# Nanobody mutations against a RelE/ParE family toxin

The target was a type II toxin-antitoxin system RelE/ParE family toxin from a Marinimicrobia bacterium.

Target sequence: MSRKKGDREKQIEDSKMRWLTRYTDWAVKRLRFDEFDEASANEFLLKVKAEILKRFPGREKEYFLIYHRRFARILLKRGIIIELYDSNAIN

Starting nanobody, numbered sequentially along the chain: QVQLQESGGGLVQAGGSLRLSCAKSGRNFYPALVGWFRQAPGKEREFVAAIYILVGSTNYADSVKGRFTILRDKGMNTAYLQMNSLEPEDTAVYYCAASETLRQGEEDYEFWGQGTQVTVSS

This is the structural model for those sequences.
């Protein structure tokens, strides 16, 4: 019995979503509990961004709104302010 | 302080369609996961549909597959539930829920709307 293309694409999608769930949960734990200054926090966020967008190319705006802003908020509660680099306008 | 508000409910004849909307207000919050749940009189609240906002991937309860579609707004202040081929058994209060995580258990959704009534008459 031959397998349909749709089933394989769904399996790949499901695997990527499971990875994303675990990776973002891990990143949040690092942001909440690890020691950071502004420089090391920015470096960590750049690595997280790169890993996620490698797997979900073309989702830069969604990544920024969903994850970057969430991560920045977590760090702000710890007194660490992250600059936004999506444009020259930052608020 | 995040607030969700459903709209678009009402009375519709069997076979008809409705579109529910979920509006987000309050602080700077963009969910990773948006879901719809429903509760019929005398029944426990049940899962209807969910969408992963980053990718647009969706999951549906078996009872609504092929009839309901969950849609995201790219501005992420709203989400929609398009309900087609409505049946009397779809009568319920429909709730929008949102989470910053991708865990889909009902207890994992952090934010809930007040609900909107959908009534399907035969």
């Amino acid at each position: 019995m031959s397998r349909k293309k749709g089933d394989r694409e769904k399996q790949i999608e499901d695997s990527k979503m499971r990875w994303l769930t675990r990776y973002t949960d891990w990143a949040v734990k690092r942001l909440r509990f690890d020691e950071f200054d502004e420089a090391s926090a920015n470096e960590f966020l750049l690595k997280v961004k790169a890993e996620i967008l490698k797997r979900f190319p073309g989702r830069e705006k969604e990544y920024f709104l969903i994850y970057h802003r969430r991560f920045a908020r977590i760090l702000l509660k710890r007194g660490i302010i992250i600059e936004l680099y999506d444009s020259n306008a930052i608020n | 302080q995040v607030q969700l508000q459903e709209s678009g409910g009402g009375l519709v004849q069997a076979g008809g369609s409705l579109r529910l909307s979920c509006a987000k207000s309050g602080r700077n919050f963009y969910p990773a996961l948006v879901g719809w749940f429903r509760q019929a009189p005398g029944k426990e609240r049940e899962f209807v549909a969910a969408i992963y906002i980053l990718v647009g991937s969706t999951n549906y309860a078996d009872s609504v597959k092929g009839r309901f579609t969950i849609l995201r707004d790219k501005g992420m202040n709203t989400a929609y539930l398009q309900m087609n081929s409505l049946e009397p058994e779809d009568t319920a209060v429909y709730y929008c829920a949102a989470s910053e995580t991708l865990r889909q258990g009902e207890e994992d959704y952090e934010f809930w709307g007040q609900g909107t009534q959908v009534t399907v008459s035969s």

Every structure, gain, loss and unchanged result below was computed, not measured.

## The three binding loops

Trial 1 paired R27W with P31L in CDR1 and gave a large predicted loss against the starting design. Binder Arg27 had sat near the like-charged target Arg73, and binder Pro31 had grazed target Ile66. Removing a repulsion should help in principle, but the variant could not be placed reliably, so neither mutation could be singled out.

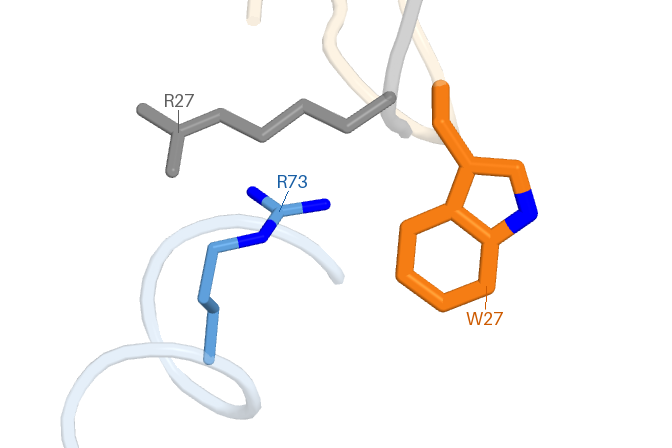
R27W beside target Arg73, with the old side chain in gray, the new one in orange and the target in blue. Only one of the repeated predictions is pictured each time, with dashes for its possible hydrogen bonds; the discussion ignores those that don't recur across predictions.

Trial 2, L54F in CDR2 with L102F in CDR3, produced a large predicted loss. Binder Leu54 had nestled among target Phe56, Glu62, Tyr63, Ile66 and Tyr67, while binder Leu102 lay against target Leu20 and Thr21. No dependable complex emerged, perhaps because a rigid ring fitted poorly at one or both sites.

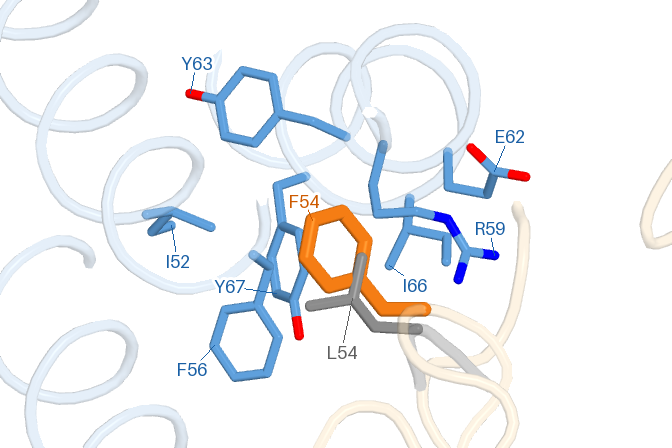
L54F among target Phe56, Glu62, Tyr63, Ile66 and Tyr67.

Trial 3 made V55N alone in CDR2, and a large predicted gain made it the running best. Valine had contacted target Met17 and Phe56, with a backbone hydrogen bond to target Arg59. Asparagine kept only Phe56, and the binder's framework Met76 left target Leu65 and Ile66. These lost contacts did not explain the gain, though the site may favor a polar side chain.

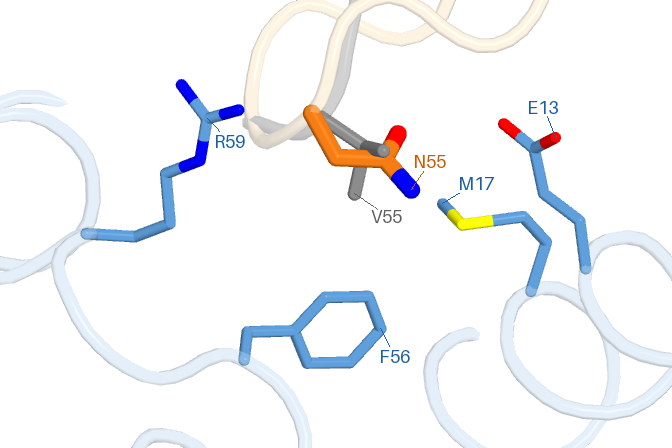
V55N with target Glu13, Met17, Phe56 and Arg59.

In trial 4, A32P in CDR1 and N59M in CDR2 brought a large predicted loss. Proline pressed more closely on target Ile66 than alanine had, but methionine gave up asparagine's hydrogen bond to target Lys10. Binder Ser57 and Thr58 also lost their bonds to target Glu13 and Lys10, respectively. Breaking this polar network plausibly outweighed the additions, including a bond from binder Asn55 to Glu13.

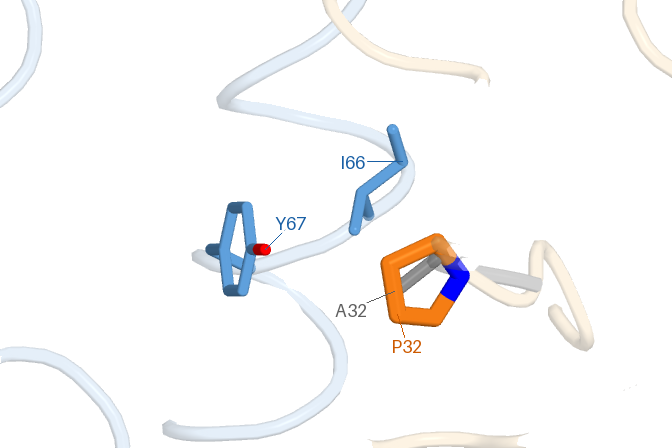
A32P next to target Ile66 and Tyr67.

Trial 5 combined N28Q in CDR1 with T101W in CDR3, for a large predicted loss. Binder Asn28 had made a backbone hydrogen bond to target Arg73, and binder Thr101 had just reached target Arg70. Tryptophan may have been too bulky, but the variant's placement was too uncertain to tell.

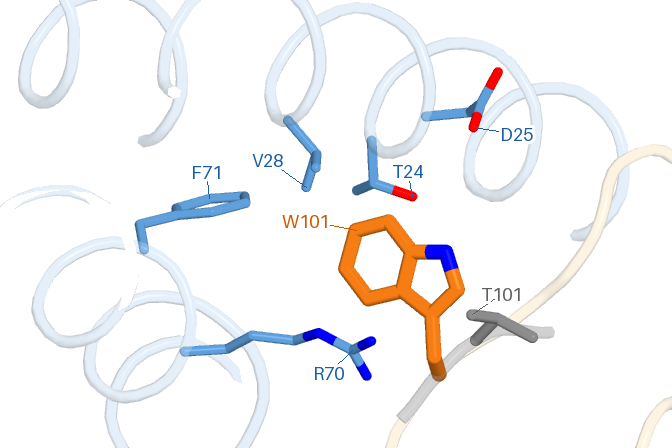
T101W near target Thr24, Asp25, Val28, Arg70 and Phe71.

Trial 6 introduced P31G and L54A, and the predicted loss was large. Binder Pro31 had only brushed target Ile66, whereas binder Leu54 had rested against target Phe56, Glu62 and Ile66. No reliable binding arrangement remained. Glycine can loosen a loop and alanine offers little packing surface, so either could have contributed.

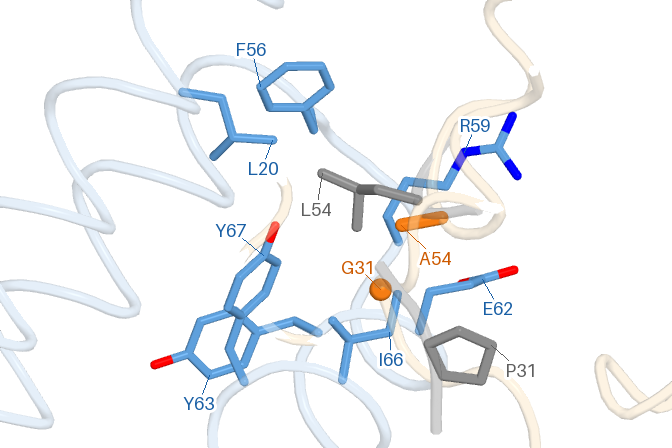
L54A and P31G laid onto the earlier design's pose, with target Phe56, Glu62 and Ile66.

Trial 7, T58S with L102F, also ended in a large predicted loss. Binder Thr58 in CDR2 had made a backbone hydrogen bond to target Lys10, and binder Leu102 had covered target Leu20 and Thr21. The variant's contacts could not be established. Serine could in principle keep a backbone bond, so suspicion fell on L102F, shared with trial 2 but never isolated.

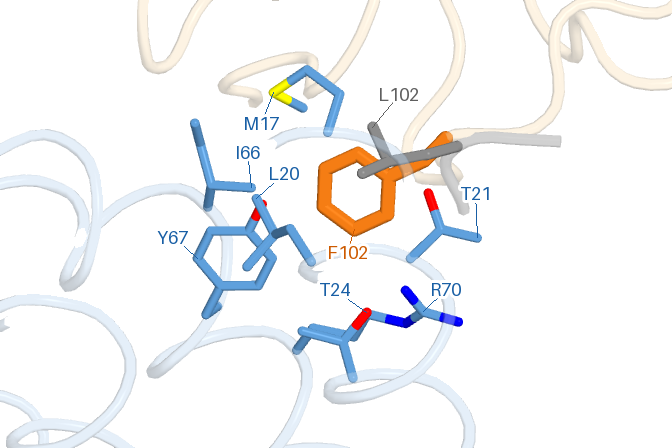
L102F among target Met17, Leu20, Thr21, Thr24 and Tyr67.

With L54K and L102H, trial 8 returned a large predicted loss. The binder's two leucines had covered largely nonpolar surface around target Phe56 and Leu20, and the variant found no convincing orientation. The cost of burying a charged lysine or a polar histidine ring was a possible cause.

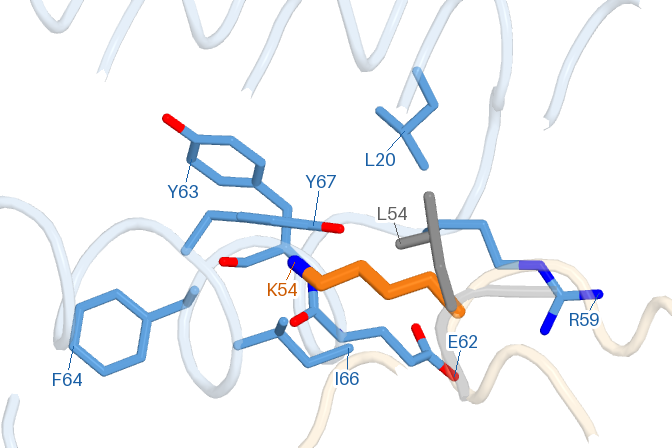
L54K laid onto the earlier design's pose, with target Leu20, Glu62, Tyr63 and Ile66.

## Beside target Arg70 and Arg73

Trial 9 joined N28D to T101G for a predicted gain, and both entered the running best. Binder Asp28 kept the backbone hydrogen bond to target Arg73, and binder Gly101, like threonine, scarcely met target Arg70. The unchanged contacts left the gain unexplained, although a negative charge may suit this arginine-rich helix, and glycine may have relaxed CDR3.

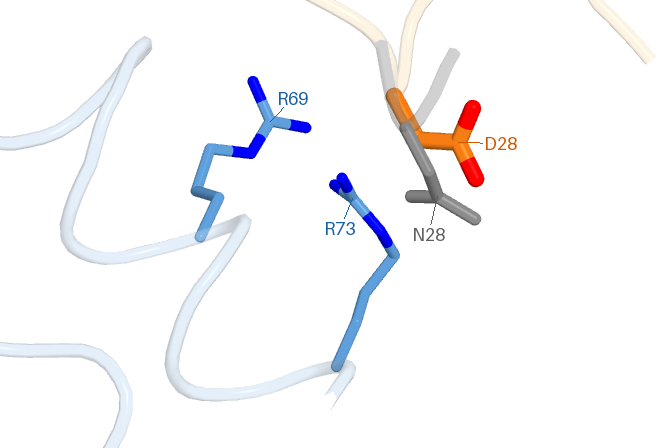
N28D beside target Arg69 and Arg73.

## Around target Met17, Phe56 and Ile66

Trial 10 tested Y30F in CDR1 and Y52I in CDR2, with a large predicted loss. Binder residue 30 still lay on target Leu65 and Ile66, and binder residue 52 on target Met17. Binder Asn55 even added contacts with target Glu13 and Met17. Nothing here accounted for the loss, though the missing hydroxyls or the missing ring at 52 may have mattered.

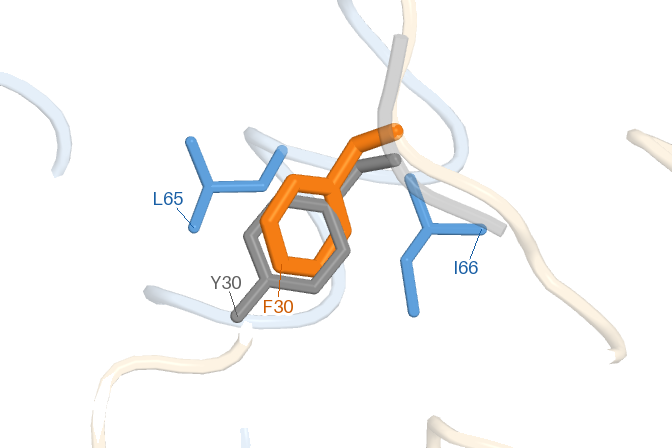
Y30F against target Leu65 and Ile66.

Y52R alone, in trial 11, gave a predicted loss. Arginine still met target Met17, but binder Ser57 lost its hydrogen bond to target Glu13, and binder Thr58 and Asn59 lost theirs to target Lys10. New contacts from binder Leu54 and Asn55 apparently did not compensate. A flexible, charged chain may be a poorer partner for methionine than an aromatic ring.

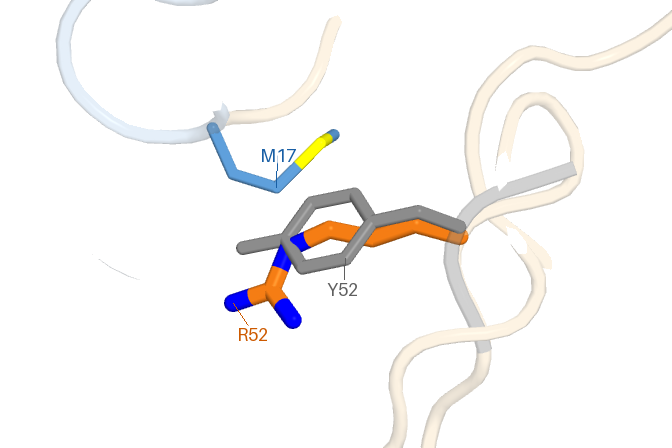
Y52R against target Met17.

Trial 12 brought together R27Q and N55M and showed a large predicted loss. Binder residue 27 lost its faint contact with target Arg69. Binder Met55 touched target Met17 as well as Phe56, just as the original valine had. Together with trial 3, this suggested that extra hydrophobic packing at 55 was unhelpful, although R27Q may have shared responsibility.

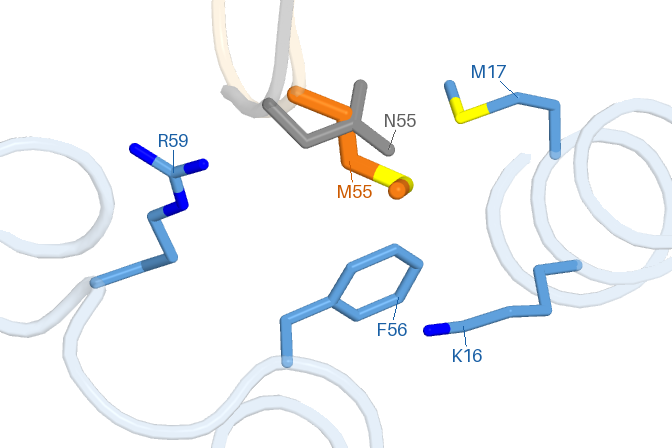
N55M with target Lys16, Met17, Phe56 and Arg59.

In trial 13, F29Y in CDR1 and I53Q in CDR2 yielded a predicted gain and were carried into the running best. Binder Tyr29 leaned on target Arg73, where phenylalanine had made no lasting contact, and binder Gln53 preserved the packing against target Ile66. Binder Leu54 additionally reached target Leu20 and Tyr63, while binder Arg103 left target Thr21. The new packing may have helped, but neither mutation was tested alone.

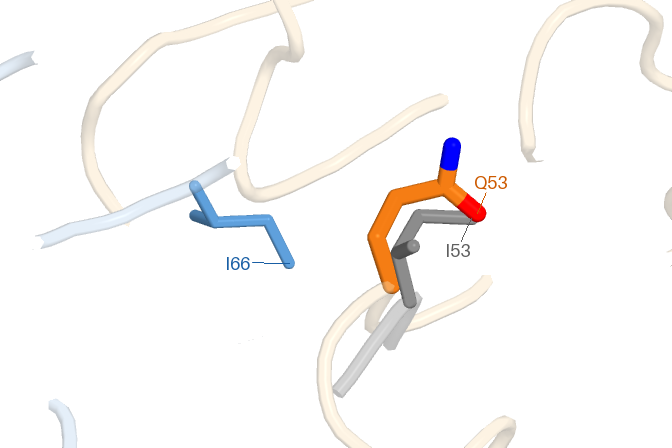
I53Q against target Ile66.

Trial 14 placed L54F and S57Q in CDR2, and a predicted loss followed. Binder Phe54 kept leucine's partners and added target Ile52, Arg59, Ile66 and Tyr67. Binder Gln57 hydrogen-bonded to target Asp14 instead of Glu13. Meanwhile, binder Asn55 left target Phe56 and binder Thr58 lost its bond to target Lys10, so the larger side chains may have displaced their neighbors.

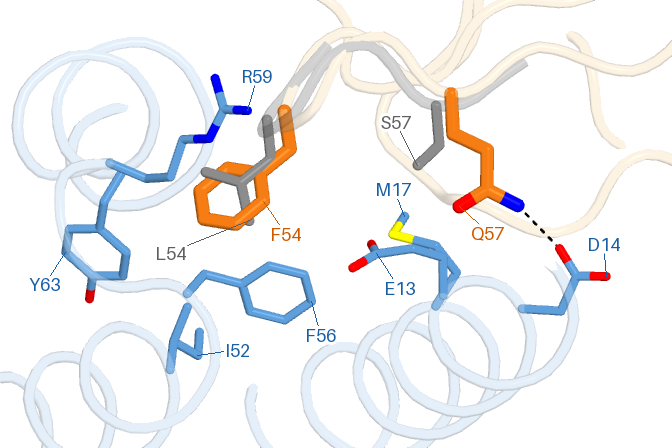
L54F and S57Q with target Glu13, Asp14, Met17, Phe56 and Tyr63.

Trial 15 made the single mutation Y52E, resulting in a predicted loss. Glutamate stayed against target Met17, and binder Arg103 regained target Thr21, so no lost contact explained it. With isoleucine, arginine and glutamate all appearing in losing variants, the simplest inference was that this site preferred an uncharged aromatic ring.

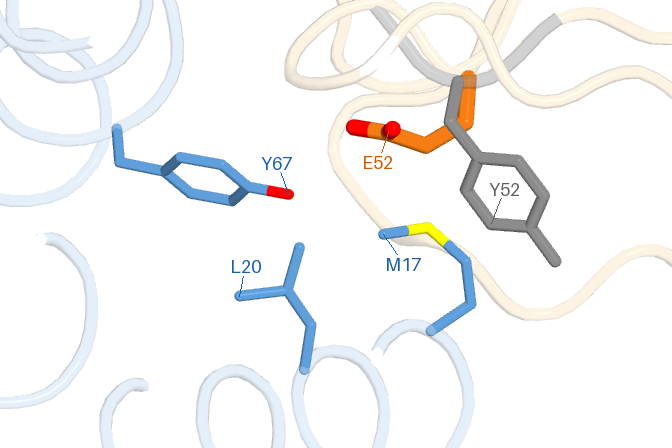
Y52E near target Met17, Leu20 and Tyr67.

## The patches at target Leu20 and Leu65

Trial 16, L102E with Q104R in CDR3, left the prediction about level, and the running best stood. Binder Glu102 kept leucine's contacts with target Leu20 and Thr21, added packing on target Tyr67, and hydrogen-bonded to target Thr24 and Tyr67. Repulsion from target Asp25 may have offset these bonds. Binder residue 104 made no stable contact in either form.

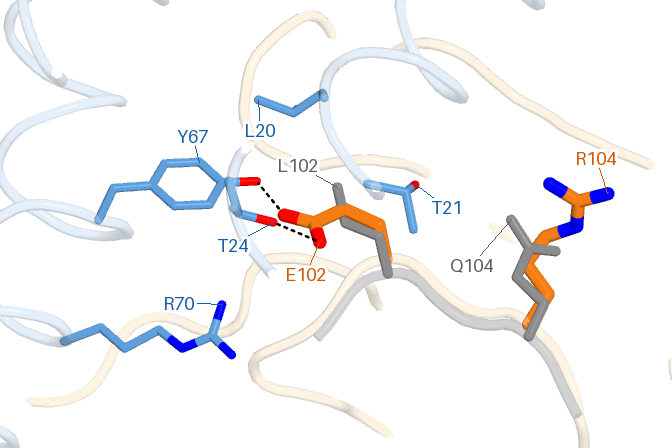
L102E and Q104R with target Leu20, Thr21, Thr24, Tyr67 and Arg70.

Trial 17 paired Y30I with L102E, made no appreciable predicted difference and was not kept. Binder Ile30 covered target Leu65 and Ile66 as tyrosine had. Binder Glu102 formed the same bonds as in trial 16 without the close approach to target Asp25, so repulsion alone could not explain both results. The cost of stripping water from glutamate may have cancelled the benefit of its bonds.

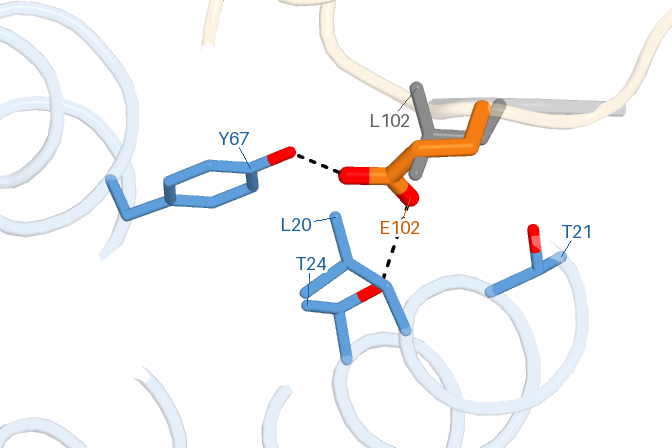
L102E with target Leu20, Thr21, Thr24 and Tyr67.

Y30I and Q104R, in trial 18, gave neither a clear predicted gain nor a loss, and were set aside. Binder Ile30 again retained target Leu65 and Ile66, and binder Arg104 stayed unengaged. The three overlapping pairs suggested that each of these mutations was roughly neutral, and that position 30 did not need tyrosine's hydroxyl.

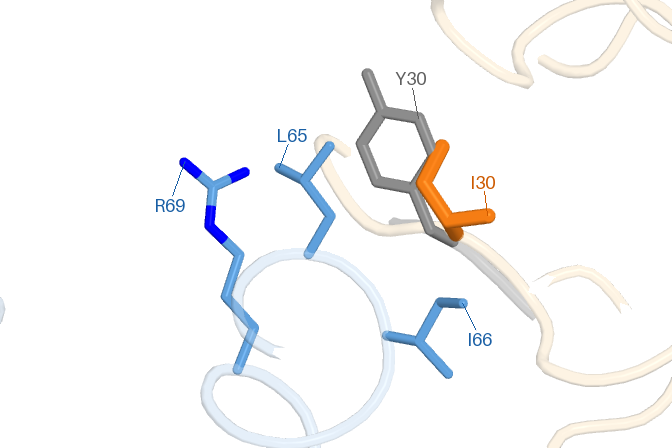
Y30I beside target Leu65, Ile66 and Arg69.

## The interface as a whole

The overall best came from trial 13. It carried N28D, F29Y, I53Q, V55N and T101G, with a confidently modelled interface and a large predicted gain over the start.

Final nanobody: QVQLQESGGGLVQAGGSLRLSCAKSGRDYYPALVGWFRQAPGKEREFVAAIYQLNGSTNYADSVKGRFTILRDKGMNTAYLQMNSLEPEDTAVYYCAASEGLRQGEEDYEFWGQGTQVTVSS

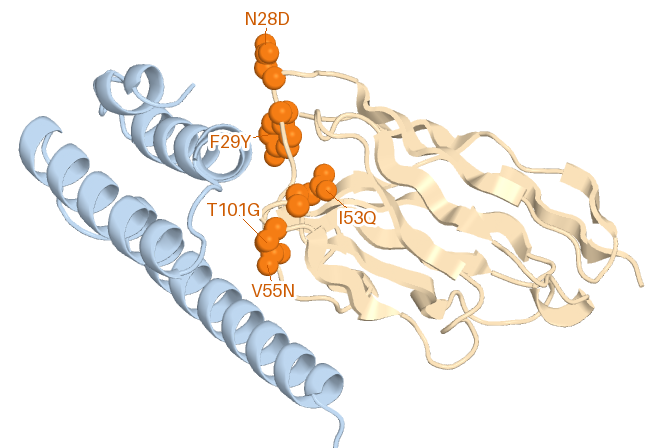
The final complex, with the target in pale blue, the binder in pale orange and the mutated side chains as orange spheres.

In the predictions, CDR2 carried much of the interface. They favored tyrosine at binder position 52 against target Met17, and leucine at 54 among target Leu20, Phe56, Glu62 and Tyr63. Beside this core they favored small polar residues: binder Asn55 and Ser57 bonded to target Glu13, and binder Thr58 made a backbone bond to target Lys10. Only V55N produced a gain in isolation.

On the flanks, binder position 30 accepted tyrosine or isoleucine over target Leu65 and Ile66, and position 102 accepted leucine or glutamate over target Leu20 and Thr21. The favored design also matched the target's charges, with binder Asp28 near target Arg73 and salt bridges from binder Glu100 to target Arg70 and Arg73 and from binder Arg103 to target Asp25, though neither bridging residue was mutated.

The predictions disfavored a charge at binder position 52. Paired mutations also argued, less directly, against replacing Leu54 or Pro31, putting rings at 101 or 102, and trading CDR2's hydrogen bonds for extra packing.